# Swapping side chains on a minibinder for a Mop domain protein

Our target is a bacterial Mop domain-containing protein.

Target sequence: MRFSARNQLRGTVKSIKLGAVMGEVIMTLPDGQEIVSAITRTSIEALNLKEGEAVVAIIKSTEVMLGRNEE

Starting binder sequence: GNADESDYTLFIVEADGEQLTILAREEEHKAELRRFIDEIVNAESEDEMYRILERMMRYVEDNGLAYAIANLNQ

Here is the predicted structure of the unmutated complex.
């Protein structure tokens, strides 16, 4: 088995909106920050996501962007 | 208020084995990106969804927002 460098951000599903092809899933992190995602409708159905349930956002390390609060 | 400029919102669009990640901090950009997400969700075909994605990416690049694209290699 090979490992891909991935980051797991755990949170809670805040809302789900399904469209014909895509759906929107908004999740909140423990500090209150939001992740707004659009994924395929099929993926949302396969994950059986529901509001208020735990969810993990998986992000490849190469997509991690770092910044500092300069103020 | 709690309008902290350190409040980043991460926008993720995932389709066809690719993941687009956009990081936004300014409320103006967050609002516009949410509008693009609404359009994507209301799209009735893949062609329409991809046309919206092209407009979204132009906005991202025109405004210098940080973004990344990765193949999920499913």
């Amino acid at each position: 088995m090979r490992f891909s460098a991935r980051n797991q951000l755990r949170g809670t599903v805040k809302s789900i909106k399904l469209g014909a092809v895509m759906g929107e899933v908004i999740m909140t992190l423990p500090d209150g920050q939001e992740i707004v995602s659009a994924i395929t409708r099929t993926s949302i159905e396969a994950l059986n996501l529901k509001e208020g349930e735990a969810v993990v956002a998986i992000i490849k390390s190469t997509e991690v962007m770092l910044g500092r609060n300069e103020e | 208020g709690n309008a902290d400029e350190s409040d980043y919102t991460l926008f993720i669009v995932e389709a066809d084995g690719e993941q687009l990640t956009i990081l936004a901090r300014e409320e103006e950009h967050k609002a516009e990106l949410r509008r693009f997400i609404d359009e994507i969700v209301n799209a009735e075909s893949e062609d329409e969804m991809y046309r919206i994605l092209e407009r979204m990416m132009r906005y991202v690049e025109d405004n210098g927002l940080a973004y990344a694209i990765a193949n999920l290699n499913q």

Everything I say about binding comes from evaluating predicted structures, so contacts and outcomes alike are computed, not measured.

## L10→Q/I69→T

If we test the binder swaps L10→Q/I69→T, the variant should come out behind the starting design, our current lead. On the binder's first strand, L10 rests against target I35. Glutamine keeps the backbone hydrogen bond to target V36 but loses that hydrophobic contact. Position 69, on the third strand, only grazes target E63 either way. That points toward L10, though the swaps aren't separated.

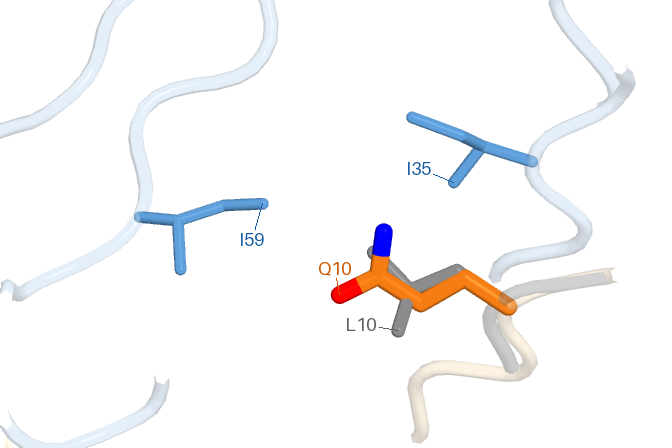
L10→Q is shown beside target I35 and I59, with the old side chain gray, the new one orange and target residues blue. Each close-up shows one of several predicted models, with close polar atoms joined by dashes; the discussion ignores those that don't recur across predictions.

## E14→D/I37→T

Given E14→D/I37→T, we expect binding to fall short of the current lead. First-strand position 14 keeps its backbone bond to target A38. On the first helix, I37 covers target E24, V36 and A38; threonine hydrogen-bonds to that glutamate but lets go of the alanine. Binder I12 and M49 each lose a contact too, so the new bond may not repay the lost packing.

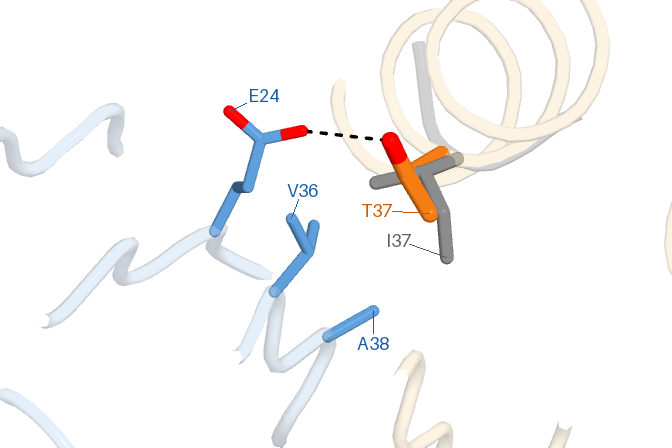
Here is I37→T with target E24, V36 and A38.

## E14→Y/V41→W

With E14→Y/V41→W, the predicted interaction suffers badly, and no reliable pose emerges. In the current lead, V41 on the first helix fits against target K17, G23 and E24. Tryptophan may be too large there, but we can't exclude the tyrosine as a cause.

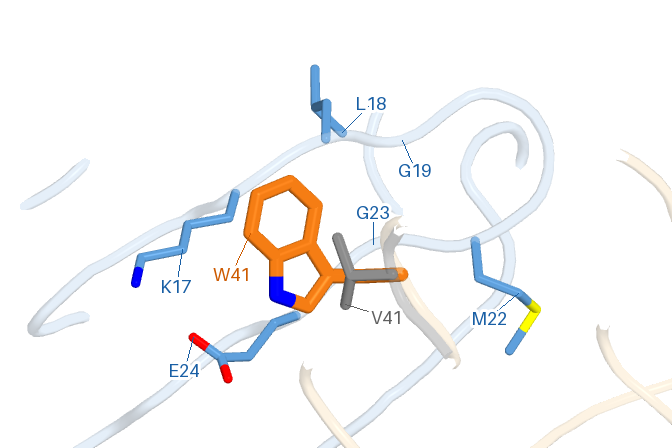
V41→W appears among target K17, L18, G19, M22, G23 and E24.

## T9→S

For T9→S, the computed outcome against the current lead is a loss. This first-strand threonine brushes target E34 and V36, while serine makes no lasting contact. Such light contacts explain little; perhaps threonine's greater preference for strands matters.

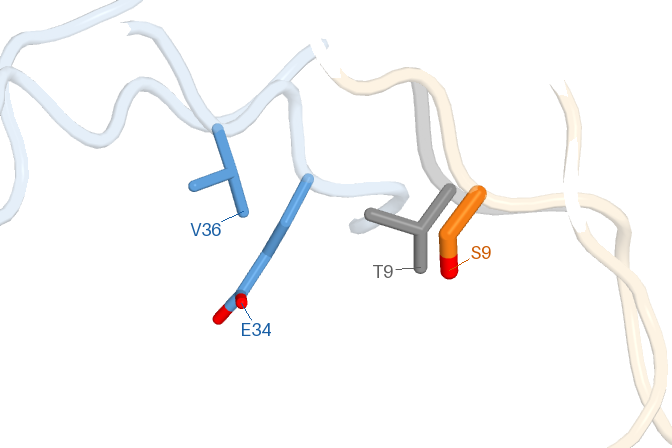
We see T9→S near target E34 and V36.

## R34→D

The prediction for R34→D, in short: a setback. From the first helix, binder R34 forms a salt bridge with target E34. Aspartate loses it and merely skims target V36. A short, negative side chain is presumably a poor match for this acidic spot.

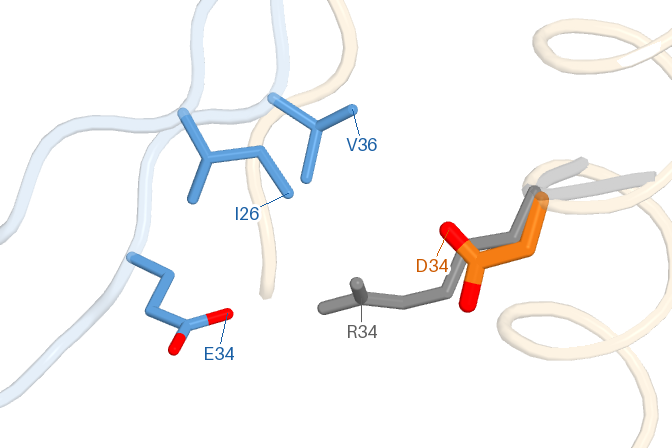
Binder R34→D is drawn with target I26, E34 and V36.

## V13→T/M49→I

Put V13→T/M49→I to the test, and it should land far behind the current lead. Before the swaps, first-strand V13 touches target A38, and M49 on the second helix meets target M22. The variant cannot be placed confidently, so added polarity at 13 and branching at 49 both remain suspects.

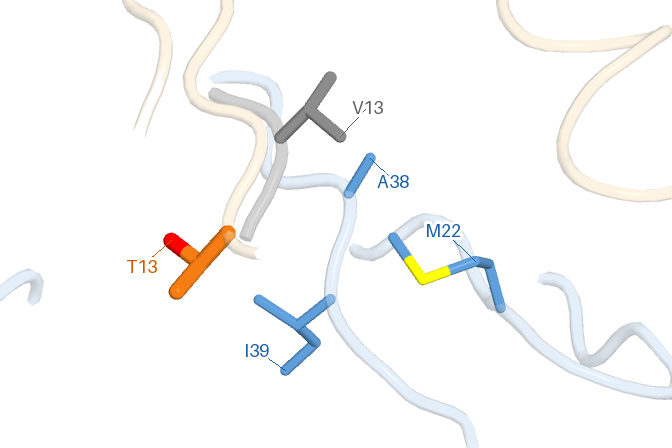
This is V13→T beside target M22, A38 and I39.

## D7→L/Y8→P

Given D7→L/Y8→P, the variant is expected to surpass the current lead. We're in the loop before the first strand, where D7 has no stable partner and Y8 only brushes the target. Now L7 lies against target G32 and Q33, the P8 backbone hydrogen-bonds to target Q33, and binder T9 settles onto target E34. Leucine may add packing while proline stiffens the loop, but neither is tested alone. We carry both forward.

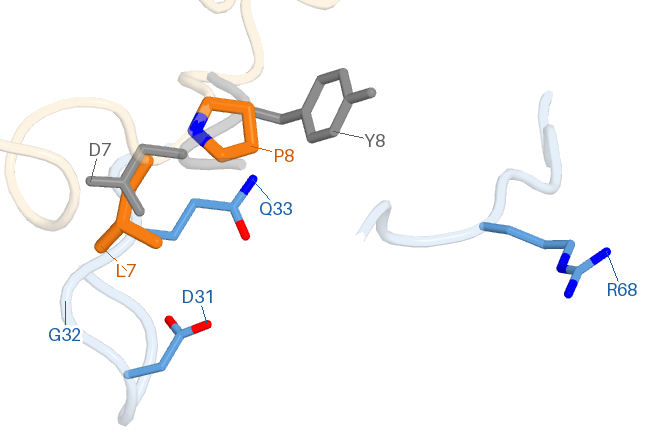
D7→L/Y8→P is shown with target D31, G32, Q33 and R68.

## E14→F

The modelled interaction between the target and the E14→F variant suffers. The backbone bond to target A38 survives, and the ring gains no new contact. The contacts leave this loss unexplained.

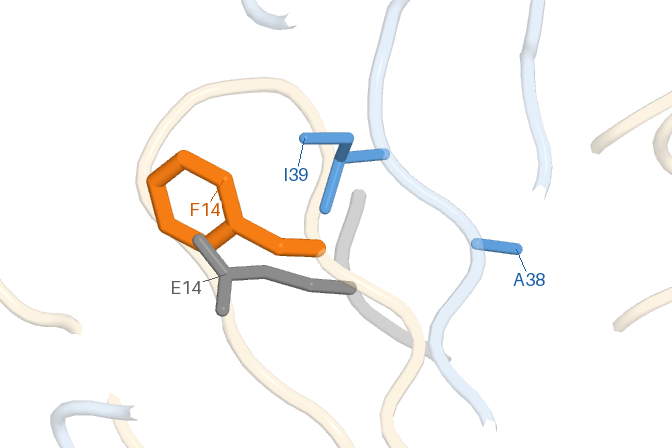
Here E14→F sits beside target A38 and I39.

## F11→S

For F11→S, the predicted outcome relative to the current lead is a large loss. F11, on the first strand, leans on target V36, and with serine there is no trustworthy pose. Replacing a large hydrophobic ring with a small polar group probably removes important packing, and might also unsettle the binder's fold.

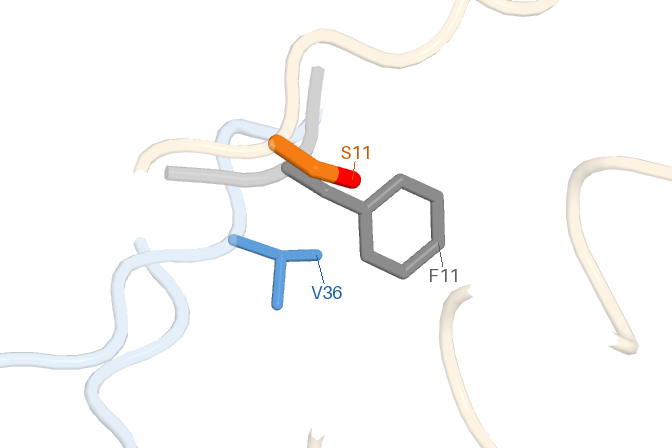
F11→S is pictured with target V36.

## M49→F

Our forecast for M49→F: a neutral change. Phenylalanine contacts target M22 just as methionine does, suggesting that either hydrophobic side chain can do this job. The current lead keeps M49.

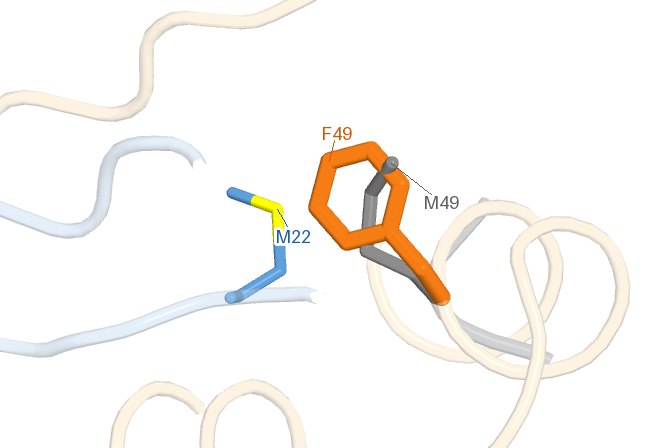
We see M49→F next to target M22.

## T21→V

If T21→V is tested, it should come out ahead of the current lead. This second-strand threonine hydrogen-bonds to target E63 in the starting design, but hardly reaches it in the current lead. Valine lightly touches target I59 instead. Meanwhile, binder E14 gains packing against target I39, and binder A66 leaves target M65. Trading an underused hydroxyl for a methyl may let the sheet seat better. We keep this swap.

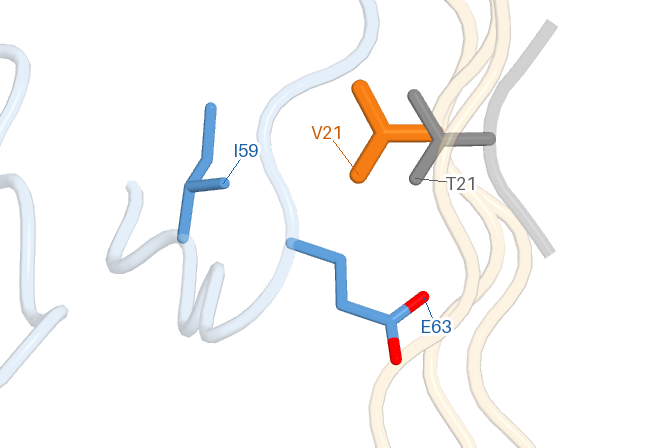
T21→V appears with target I59 and E63.

## I12→V/L72→Y

With I12→V/L72→Y, binding is expected to fall short of the current lead. First-strand I12 reaches target I35, S37 and I59. The shorter valine keeps its backbone bonds but loses both isoleucines, and binder E14 slips off target I39. Loop position 72 contacts target K60 either way. Lost hydrophobic packing is my likeliest explanation, despite new contacts to target E63, though tyrosine could contribute.

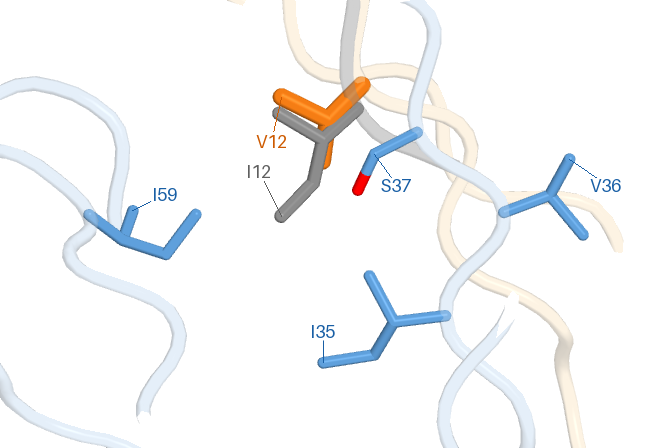
Here is I12→V among target I35, V36, S37 and I59.

## E14→R

The computed interaction suffers with E14→R. Arginine retains the backbone bond to target A38 but loses the packing against target I39. Binder Q19 also trades its bond to the backbone of target K60 for contacts with target E63, suggesting a less favorable seating.

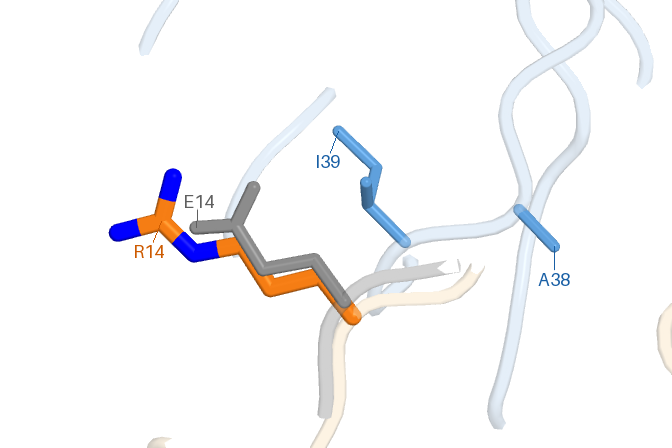
E14→R is drawn beside target A38 and I39.

## I37→H/Y67→N

For I37→H/Y67→N, the expected result against the current lead is a loss. Histidine still contacts target V36 and A38, but exchanges target E24 for S37, while binder R34 gains a salt bridge to target E24. Third-strand position 67 stays in faint contact with target M65. A polar ring may suit the hydrophobic patch less well than isoleucine, though the asparagine could matter too.

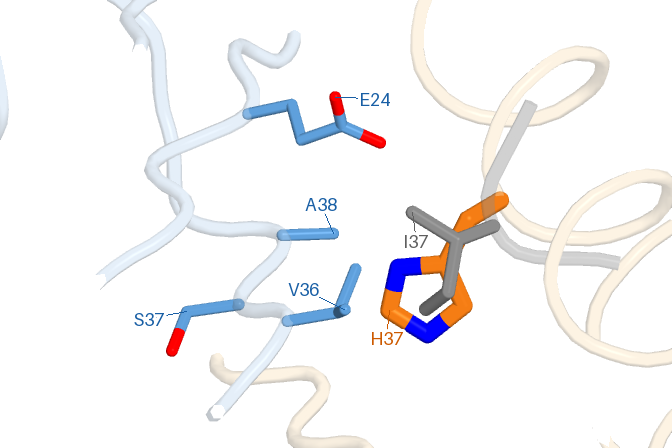
This view shows I37→H with target E24, V36, S37 and A38.

## E14→L/V41→A

Summing up E14→L/V41→A: a major predicted setback. Alanine only skims the surface around target K17, G23 and E24 where valine fits snugly. Leucine keeps the backbone bond at 14 but loses target I39. Packing thins at both positions, so either could be responsible.

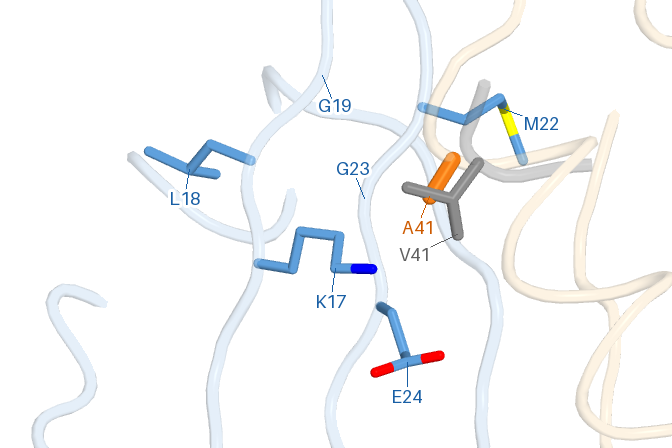
V41→A is shown amid target K17, L18, G19, M22, G23 and E24.

## F11→N/I12→V

If we try F11→N/I12→V, it should finish far behind the current lead. Asparagine scarcely meets target V36, valine again loses target I35 and I59, and binder I37 comes off target A38. The backbone bonds at 12 remain, which suggests that strand pairing needs hydrophobic support from the side chains.

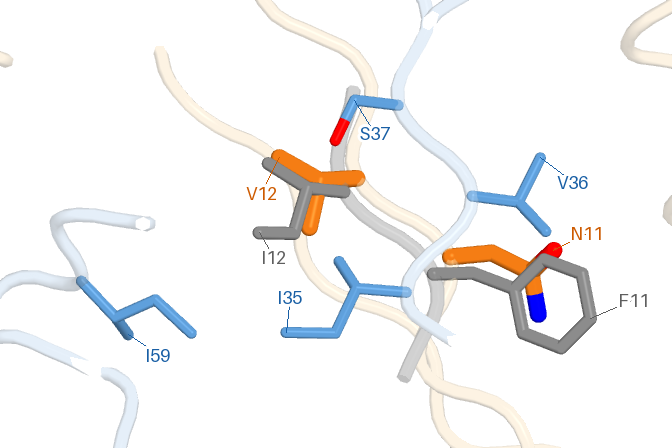
We see F11→N/I12→V with target I35, V36, S37 and I59.

## E14→W/A43→L

Given E14→W/A43→L, we expect weaker binding than the current lead's. Tryptophan preserves the contacts with target A38 and I39, and loop position 43 still only grazes target A20 and V21. Binder I12 loses target S37, while other contacts appear, including binder E46 against target V21. These shifts offer no clear cause.

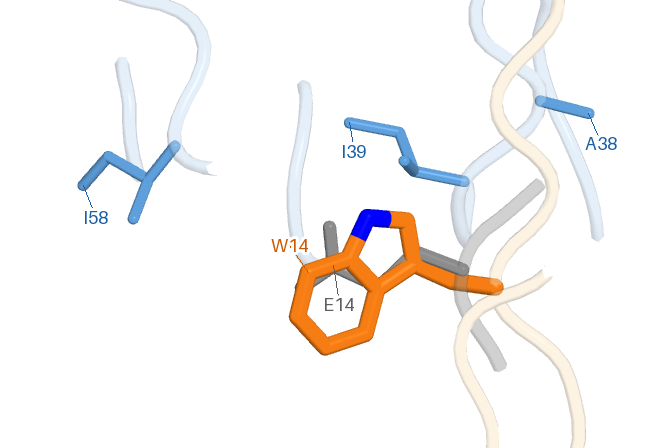
E14→W appears beside target A38, I39 and I58.

## Q19→K/R34→I

With Q19→K/R34→I, the modelled interaction suffers severely. Second-strand Q19 hydrogen-bonds to the backbone of target I58 and K60. Lysine keeps only the first of those bonds and adds a salt bridge to target E63. Isoleucine at binder position 34 gives up the bridge to target E34 and finds no steady partner. Binder E14 also loses target I39. The new bridge apparently cannot cover these losses.

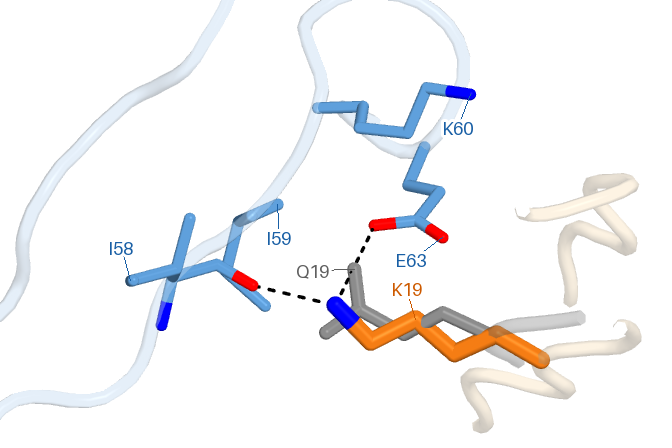
Here is Q19→K with target I58, I59, K60 and E63.

## D7→L/Y8→P/T21→V

The best design overall carries D7→L/Y8→P/T21→V. It is predicted to bind far better than the starting design, with a confidently modelled interface.

Final binder sequence: GNADESLPTLFIVEADGEQLVILAREEEHKAELRRFIDEIVNAESEDEMYRILERMMRYVEDNGLAYAIANLNQ

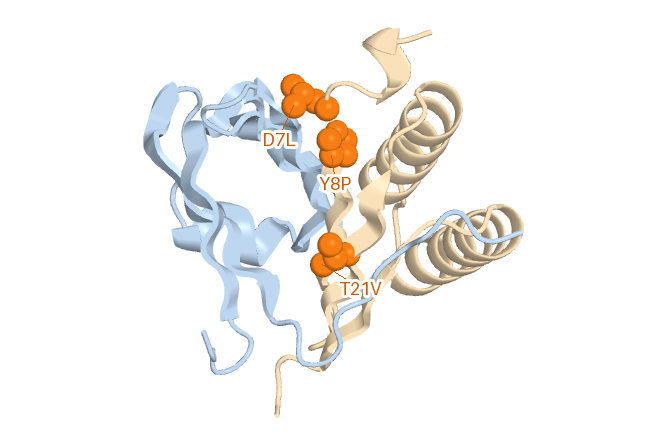
The whole final complex shows the target in pale blue, the binder in pale orange and the side chains that differ from the start as orange spheres.

So what does this target want? The predictions favor a binder strand, L10 through E14, whose backbone pairs with target E34, V36 and A38. They favor substantial hydrophobic side chains along it: L10 against target I35, F11 over target V36, and I12 reaching target I35 and I59. Leucine and proline together suit the preceding loop, and valine does better than threonine at 21.

From the helices, the predictions favor arginine at 34 facing target E34, isoleucine at 37 over target V36 and A38, valine at 41 beside target G23, and methionine or phenylalanine at 49 against target M22. On the second strand, Q19 supplies hydrogen bonds to the target's backbone.

They disfavor shrinking the first strand's hydrophobic side chains or making them polar, breaking the salt bridge at 34, and putting serine at 9. Every variant that replaces binder E14 also falls behind, for reasons the contacts don't fully explain. Hold the preferences at binder positions 10, 12, 13, 19, 37 and 41 more loosely, because we see those change only in paired swaps.